User: The target is the cupin type-2 domain-containing protein from Symbiobacterium thermophilum.

Target sequence: MQVQLIRSPKPTADGVSVEMIHSCQDMRVLLIQLSPGGEVPLATSSSSVSLQVVSGRCELVAGCEWVAAAAGTIWFYPPGEPFGVRATGEPATVLATYAPRP

Starting nanobody, numbered sequentially: DVQLVESGGGLVQAGGSLRLSCAASGFTFGDGTMYWGRQAPGKGREWVSGITDIGGPAAYASSVKGRFTISRDNAKNTLYLQMNNLKPEDTALYYCVKVDQTFDEEEGTISYKYYWGQGTQVTVSS

Here is the predicted structure of the unmutated complex.
């Protein structure tokens, strides 16, 4: 059993920080920190993916469109469905979980 | 070196169509996500549309969904943007964009590097 404290690290010069906070055969967890204008590019996965908006506001992909998402929401993507994260007007923290590890 | 050369811009009347092309070289074209971005006069850059390496899944800004279609031809190393029902608000410099991902094992972090073309101007008159 492991415990991770989610802190607000500084995003890099590109406005995004993506840290692998857990990875094993059965899952991978990424901590995504975004400044305004930062993004995680559009991608697909062979794994199921969840994106949890922990704080702030961002845009996530739904129905082939970036749409607004707020803290307190969690979004689920089956394998092959496109996902991405971008911050527009304010910073955001997003937790991405892959099952199994991609 | 990565090179991205856009073409196909021009002057068009509102309601018209244009097809932009981006000739890519200096990398394996089938790898990674590509985008069209744009910058209107006096405004910041915005993402217009993105497409993944497998060619099927794409995403669009809400302002262009239903009017624009992104596609790629991996045999020709070319990215396309079909723009229909153009509006004066679509006037902008349009950029082809390539995104690379790297993993830093020491830091446990993932980084993205963006390569931008020179852009092609689209001007939509009313």
């Amino acid at each position: 059993m492991q415990v991770q404290l989610i802190r607000s690290p500084k995003p890099t010069a590109d406005g995004v920080s993506v840290e692998m906070i857990h990875s094993c055969q059965d899952m991978r967890v990424l901590l995504i920190q975004l400044s305004p204008g930062g993004e995680v590019p559009l991608a697909t996965s062979s794994s199921s993916v969840s994106l949890q908006v922990v704080s702030g506001r961002c845009e996530l992909v739904a129905g082939c469109e970036w749409v607004a998402a707020a803290a307190g929401t969690i979004w689920f993507y089956p394998p092959g469905e496109p996902f991405g994260v971008r911050a527009t007007g304010e910073p955001a923290t997003v937790l991405a979980t892959y099952a199994p590890r991609p | 070196d990565v090179q991205l050369v856009e073409s196909g811009g021009g002057l068009v009347q509102a309601g018209g169509s244009l097809r932009l092309s981006c000739a890519a070289s200096g990398f394996t074209f089938g790898d990674g996500t590509m985008y069209w971005g744009r910058q209107a006069p006096g405004k910041g850059r915005e993402w217009v549309s993105g497409i993944t390496d497998i060619g099927g899944p794409a995403a669009y800004a809400s302002s262009v969904k239903g009017r624009f279609t992104i596609s790629r031809d991996n045999a020709k190393n070319t990215l396309y943007l079909q723009m229909n029902n153009l509006k004066p608000e679509d006037t902008a410099l349009y950029y082809c964009v390539k995104v690379d991902q790297t993993f830093d094992e020491e830091e446990g972090t993932i980084s993205y590097k963006y390569y931008w073309g020179q852009g092609t101007q689209v001007t939509v008159s009313s």

Advisor: Every structure and binding outcome here is computed rather than measured.

User: Binder G108 shares a backbone hydrogen bond with target M20, and binder Y114 hydrogen-bonds to and rests against target E39. Would G108N with Y114K make the complex more or less stable?

Advisor: Less stable, by prediction, so the starting design remains the template. No reliable pose emerges, and neither substitution can be singled out.

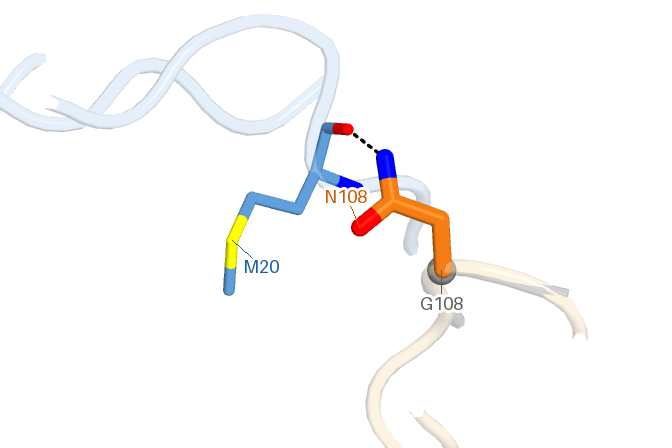
G108N beside target M20, with the old side chain gray, the new orange and the target blue. Only one of the repeated predictions is pictured each time, with dashes for its possible hydrogen bonds; some don't hold up in repeat predictions, and the text doesn't count them.

User: Binder G50 grazes target L42 and W66, F103 lies against target M20, and Y112 covers target V40 and P41. Is binding gained or reduced with G50S, F103Y and Y112K?

Advisor: Predicted binding is greatly reduced. The mutant cannot be placed confidently, but lysine may be a poor replacement for a ring covering nonpolar residues.

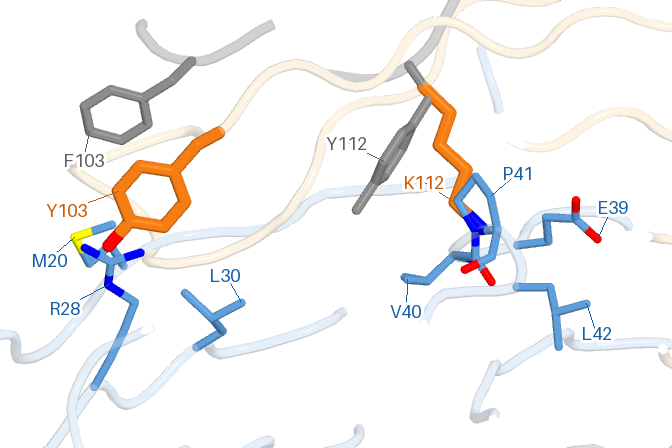
Y112K and F103Y overlaid on the template's pose, near target M20, V40 and P41.

User: Binder T52 touches target L42 and A43. Is T52V, with G108N beside target M20, expected to enhance or reduce affinity?

Advisor: It is expected to reduce it sharply. With no dependable pose, contacts cannot explain why.

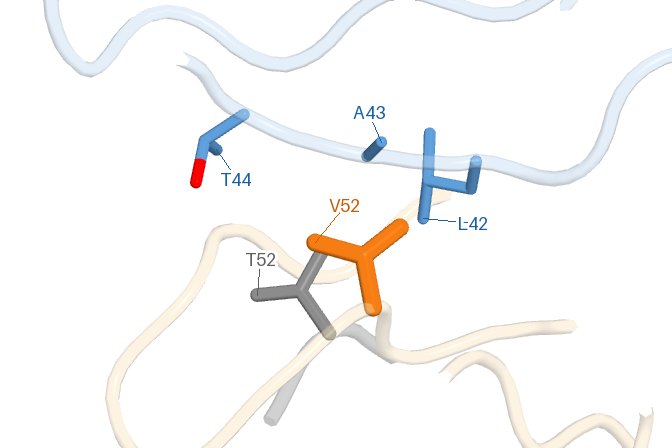
T52V overlaid on the template's pose, beside target L42, A43 and T44.

User: Binder P57, in CDR2, rests on target T44 and P82. Does P57G with G108N hurt binding?

Advisor: No, it is predicted to help greatly, and this mutant becomes the template. G57 only brushes target L42, T44 and P82. N108 keeps its backbone pairing with target M20, adding packing and a side-chain hydrogen bond to that backbone. Binder W47 loses target R86, and binder Y60 its backbone bond to target W66. Glycine may relax CDR2 while asparagine secures CDR3, though the earlier mutants show that G108N guarantees no gain.

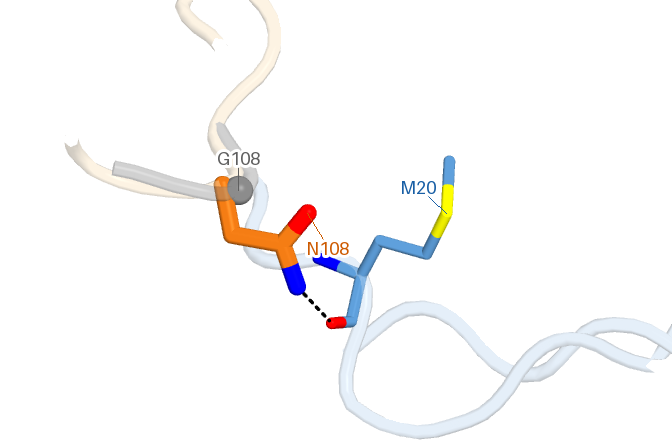
G108N next to target M20.

User: I only have budget for improvements. Does F103V with Y112S, replacing the rings on target M20, V40 and P41, qualify?

Advisor: It doesn't; predicted binding falls steeply. The pose is uncertain, but both smaller side chains probably leave nonpolar surface uncovered.

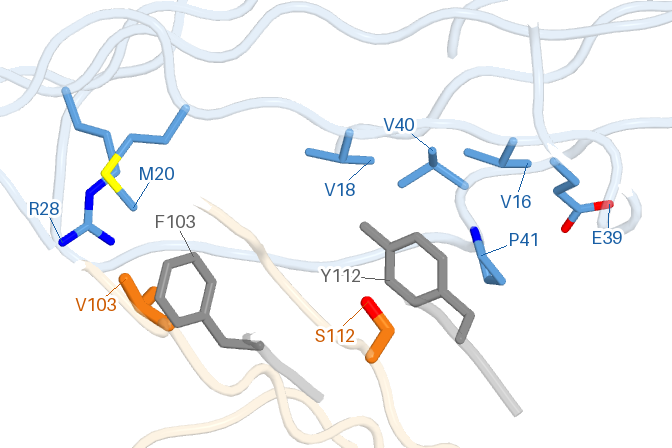
Y112S and F103V near target M20, V40 and P41.

User: Binder I54 leans on target T44, and N108 holds target M20. Is binding impaired by I54R with N108R?

Advisor: Yes, modelled binding is impaired. R108 makes the same kinds of contact as asparagine, while R54 finds no steady partner. Lost packing or added positive charge might contribute, but neither is isolated.

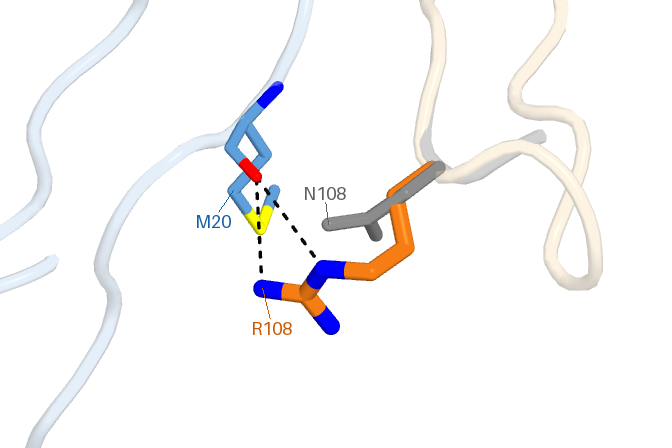
N108R beside target M20.

User: Binder G32 and Q101 have no steady target contacts, while F103 meets target M20. Would G32Y, Q101V and F103E make the complex more or less stable?

Advisor: Less stable, as computed. Y32 and V101 stay unengaged, and E103 forms a salt bridge with target R28. Binder Y35 and Y60 gain hydrogen bonds to target E39 and W66, respectively. However, binder Y114 loses its bond to target E39, N108 its side-chain bond to target M20, and T109 its packing on target E19. These mixed changes reveal no single cause.

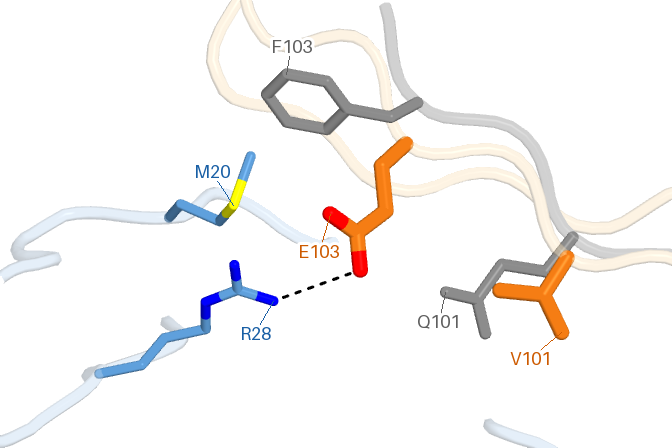
F103E and Q101V with target M20 and R28.

User: Binder G57 skims target L42, T44 and P82, and Y112 covers target V40 and P41. Is binding gained or reduced with G57N and Y112V?

Advisor: Much reduced in the prediction, with no trustworthy pose. Every mutant so far lacking Y112 fares badly, suggesting that its ring matters, although other substitutions always accompany the loss.

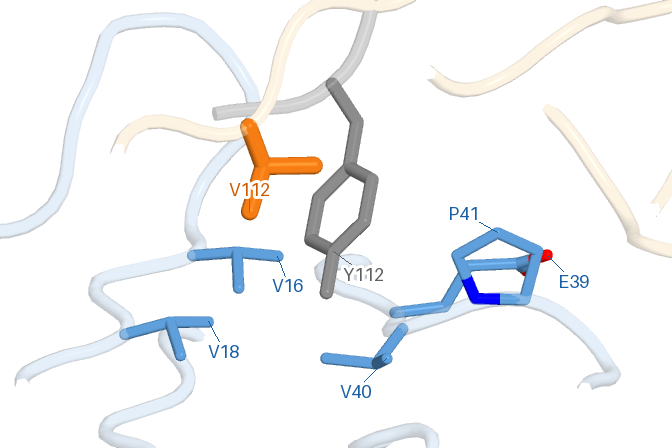
Y112V near target V40 and P41.

User: Binder Y35 touches target P41 and hydrogen-bonds to target L42's backbone. T52 lies along target L42, A43 and T44, and A59 nestles against target L42, V61 and W66. Should Y35S, T52N and A59I enhance or reduce affinity?

Advisor: They are expected to reduce it severely. No clear pose results; serine may fall short of the target backbone, and isoleucine may crowd alanine's niche.

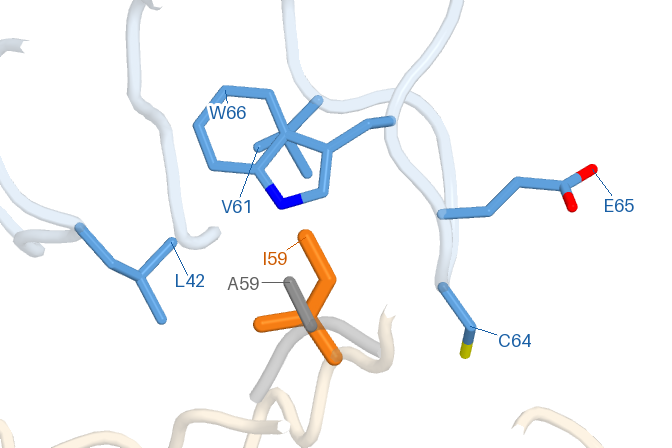
A59I among target L42, V61 and W66.

User: Binder F103 and N108 contact target M20, and T109 touches target V18 and E19. Do F103L, N108D and T109Y hurt binding?

Advisor: Yes, predicted binding suffers badly. L103 still meets target M20, but D108 keeps only the backbone pairing, and Y109 retains only target E19. Binder T52 loses target T44, and Y114 its hydrogen bond to target E39. Several small losses may add up.

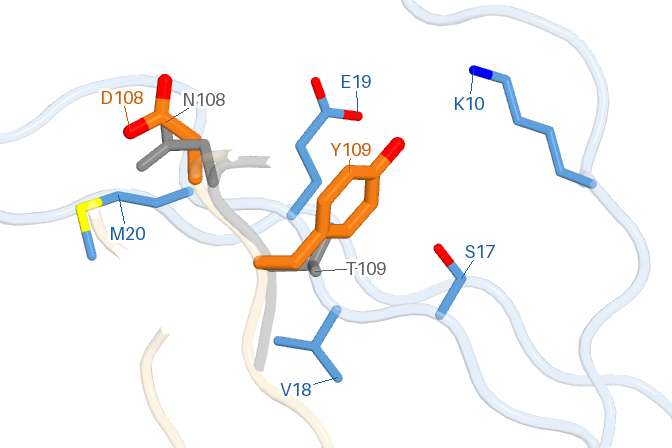
N108D and T109Y along target V18, E19 and M20.

User: Binder G57 brushes target T44, A59 adjoins target V61 and W66, and N108 holds target M20. Do G57S, A59V and N108F earn a place in my budget?

Advisor: They don't; computed binding drops sharply. Placement is unreliable, though branched valine may be too bulky at position 59.

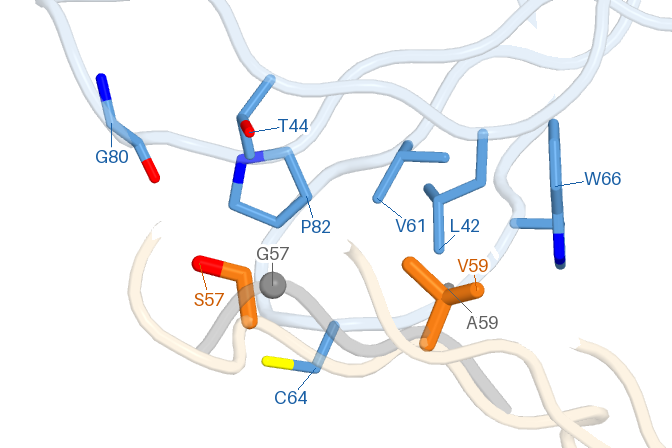
A59V and G57S overlaid on the template's pose, near target L42, T44, V61 and W66.

User: Binder G50 just reaches target L42, and Y114 hydrogen-bonds to target E39. Is binding impaired by G50Q with Y114F?

Advisor: Yes, heavily, in a prediction with no convincing pose. Glutamine may lack room, and phenylalanine has no hydroxyl to offer the target's carboxylate.

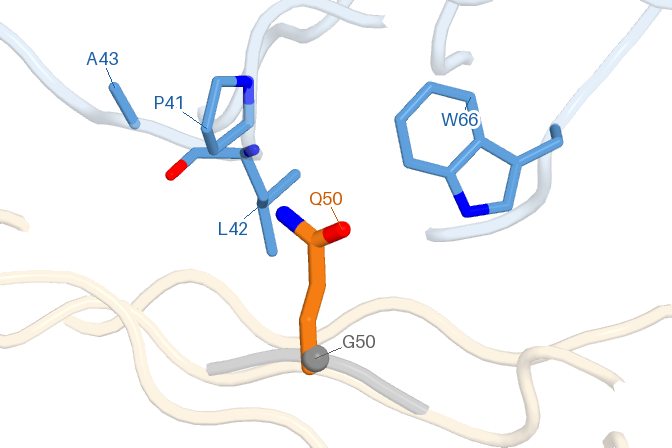
G50Q overlaid on the template's pose, near target L42 and W66.

User: Would the complex be more or less stable if Y114F came with A59E, changing the alanine against target L42, V61 and W66?

Advisor: Far less stable, as modelled. The pose is unresolved, but burying a charge among nonpolar residues is probably costly, and the hydroxyl is missing again.

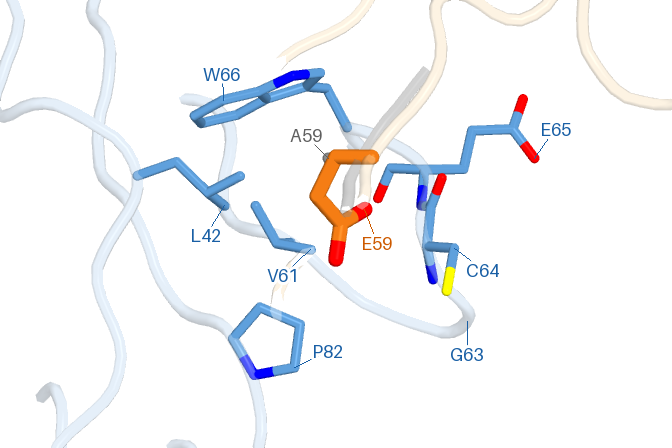
A59E overlaid on the template's pose, among target L42, V61 and W66.

User: Binder I54 and G57 border target T44, and N108 holds target M20. Is binding gained or reduced with I54R, G57P and N108K?

Advisor: Predicted binding is reduced. R54 has no lasting contact, P57 again rests on target T44 and P82, and K108 keeps only the backbone bond to target M20. Proline's restored packing apparently brings too little to offset the other changes.

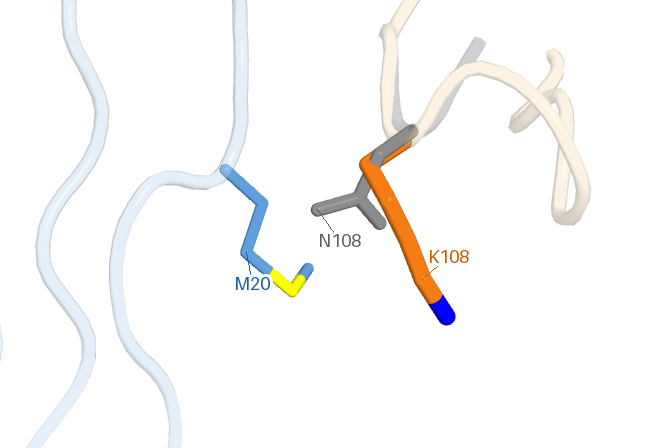
N108K beside target M20.

User: Binder I110 pairs backbones with target V18 and touches target V18 and L30. Y112 and Y114 span target E39 to P41. Should I110V, Y112G and Y114S enhance or reduce affinity?

Advisor: A large reduction is expected. No credible pose remains, plausibly because shrinking all three strips away much of CDR3's contact surface.

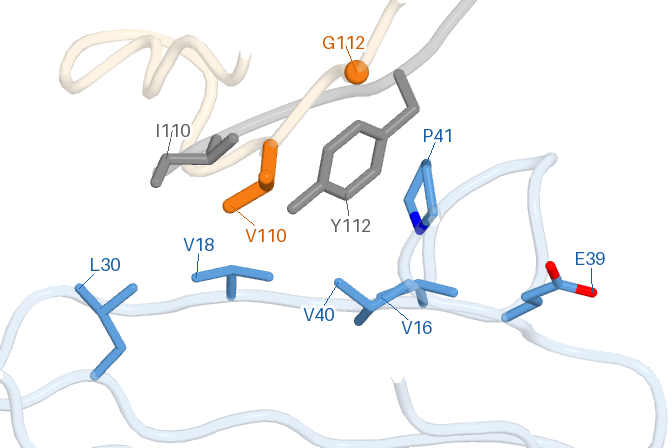
I110V and Y112G near target V18, L30, V40 and P41.

User: Binder T52 lies along target L42 to T44, I54 touches target T44, and F103 meets target M20. Do T52V, I54K and F103E hurt binding?

Advisor: No, they are predicted to help, making this the new template. V52 keeps threonine's contacts, K54 has no steady partner, and E103 forms a salt bridge with target R28. Binder N108 loses its side-chain bond to target M20, and T109 its contact with target E19. Valine may suit the largely nonpolar patch, and the charge pair may help. Yet T52V and F103E each appear in a losing mutant, so the credit belongs to the combination.

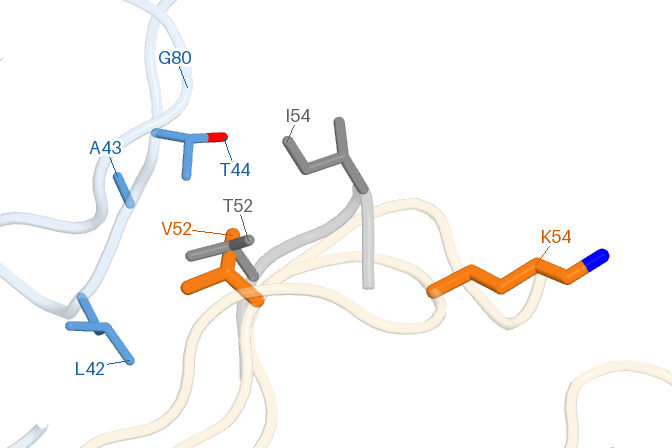
T52V and I54K near target L42, A43 and T44.

User: Binder V99 sits against target P41, and E103 pairs with target R28. Does V99E with E103W qualify for my budget?

Advisor: It doesn't; predicted binding plunges. The pose is doubtful, but tryptophan cannot keep the salt bridge, and glutamate probably suits the target's proline ring poorly.

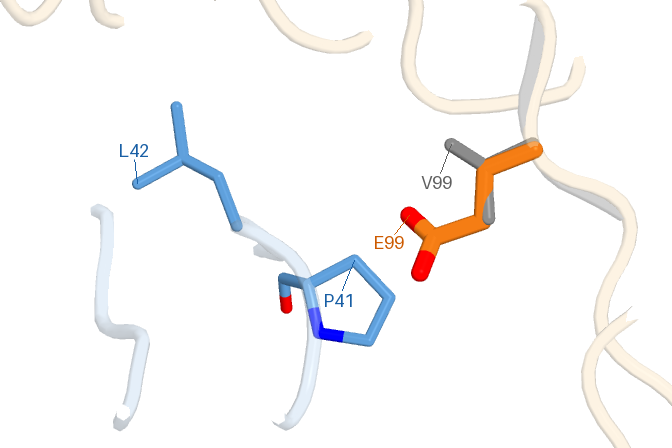
V99E overlaid on the template's pose, beside target P41 and L42.

User: Which design comes out best, and what does this target want?

Advisor: The best carries T52V, I54K, P57G, F103E and G108N: DVQLVESGGGLVQAGGSLRLSCAASGFTFGDGTMYWGRQAPGKGREWVSGIVDKGGGAAYASSVKGRFTISRDNAKNTLYLQMNNLKPEDTALYYCVKVDQTEDEEENTISYKYYWGQGTQVTVSS

Its predicted binding is far better than the starting design's, with moderate confidence in the interface.

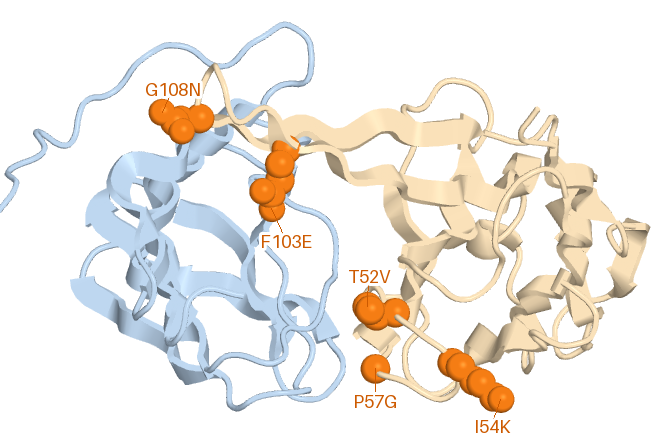
The whole final complex, target pale blue and binder pale orange, with side chains that differ from the start as orange spheres.

The predictions favor nonpolar cover for target V40 to A43, supplied by binder Y35, V52, V99 and Y112, with small A59 against target L42, V61 and W66. Glycine is favored at binder positions 50 and 57.

Around that patch, they favor matched polar groups. Binder T33 and Y35 hydrogen-bond to target L42's backbone, W47 and Y114 to target E39, and D53 to target T44. Binder K65 and E103 form salt bridges with target E65 and R28, while binder Y60, N108 and I110 pair backbones with target C64, M20 and V18, respectively.

Because the substitutions come in groups, these preferences are inferences. The predictions argue against enlarging binder positions 50 or 59, putting charge at 59 or 99, and giving up the tyrosines at 35, 112 and 114.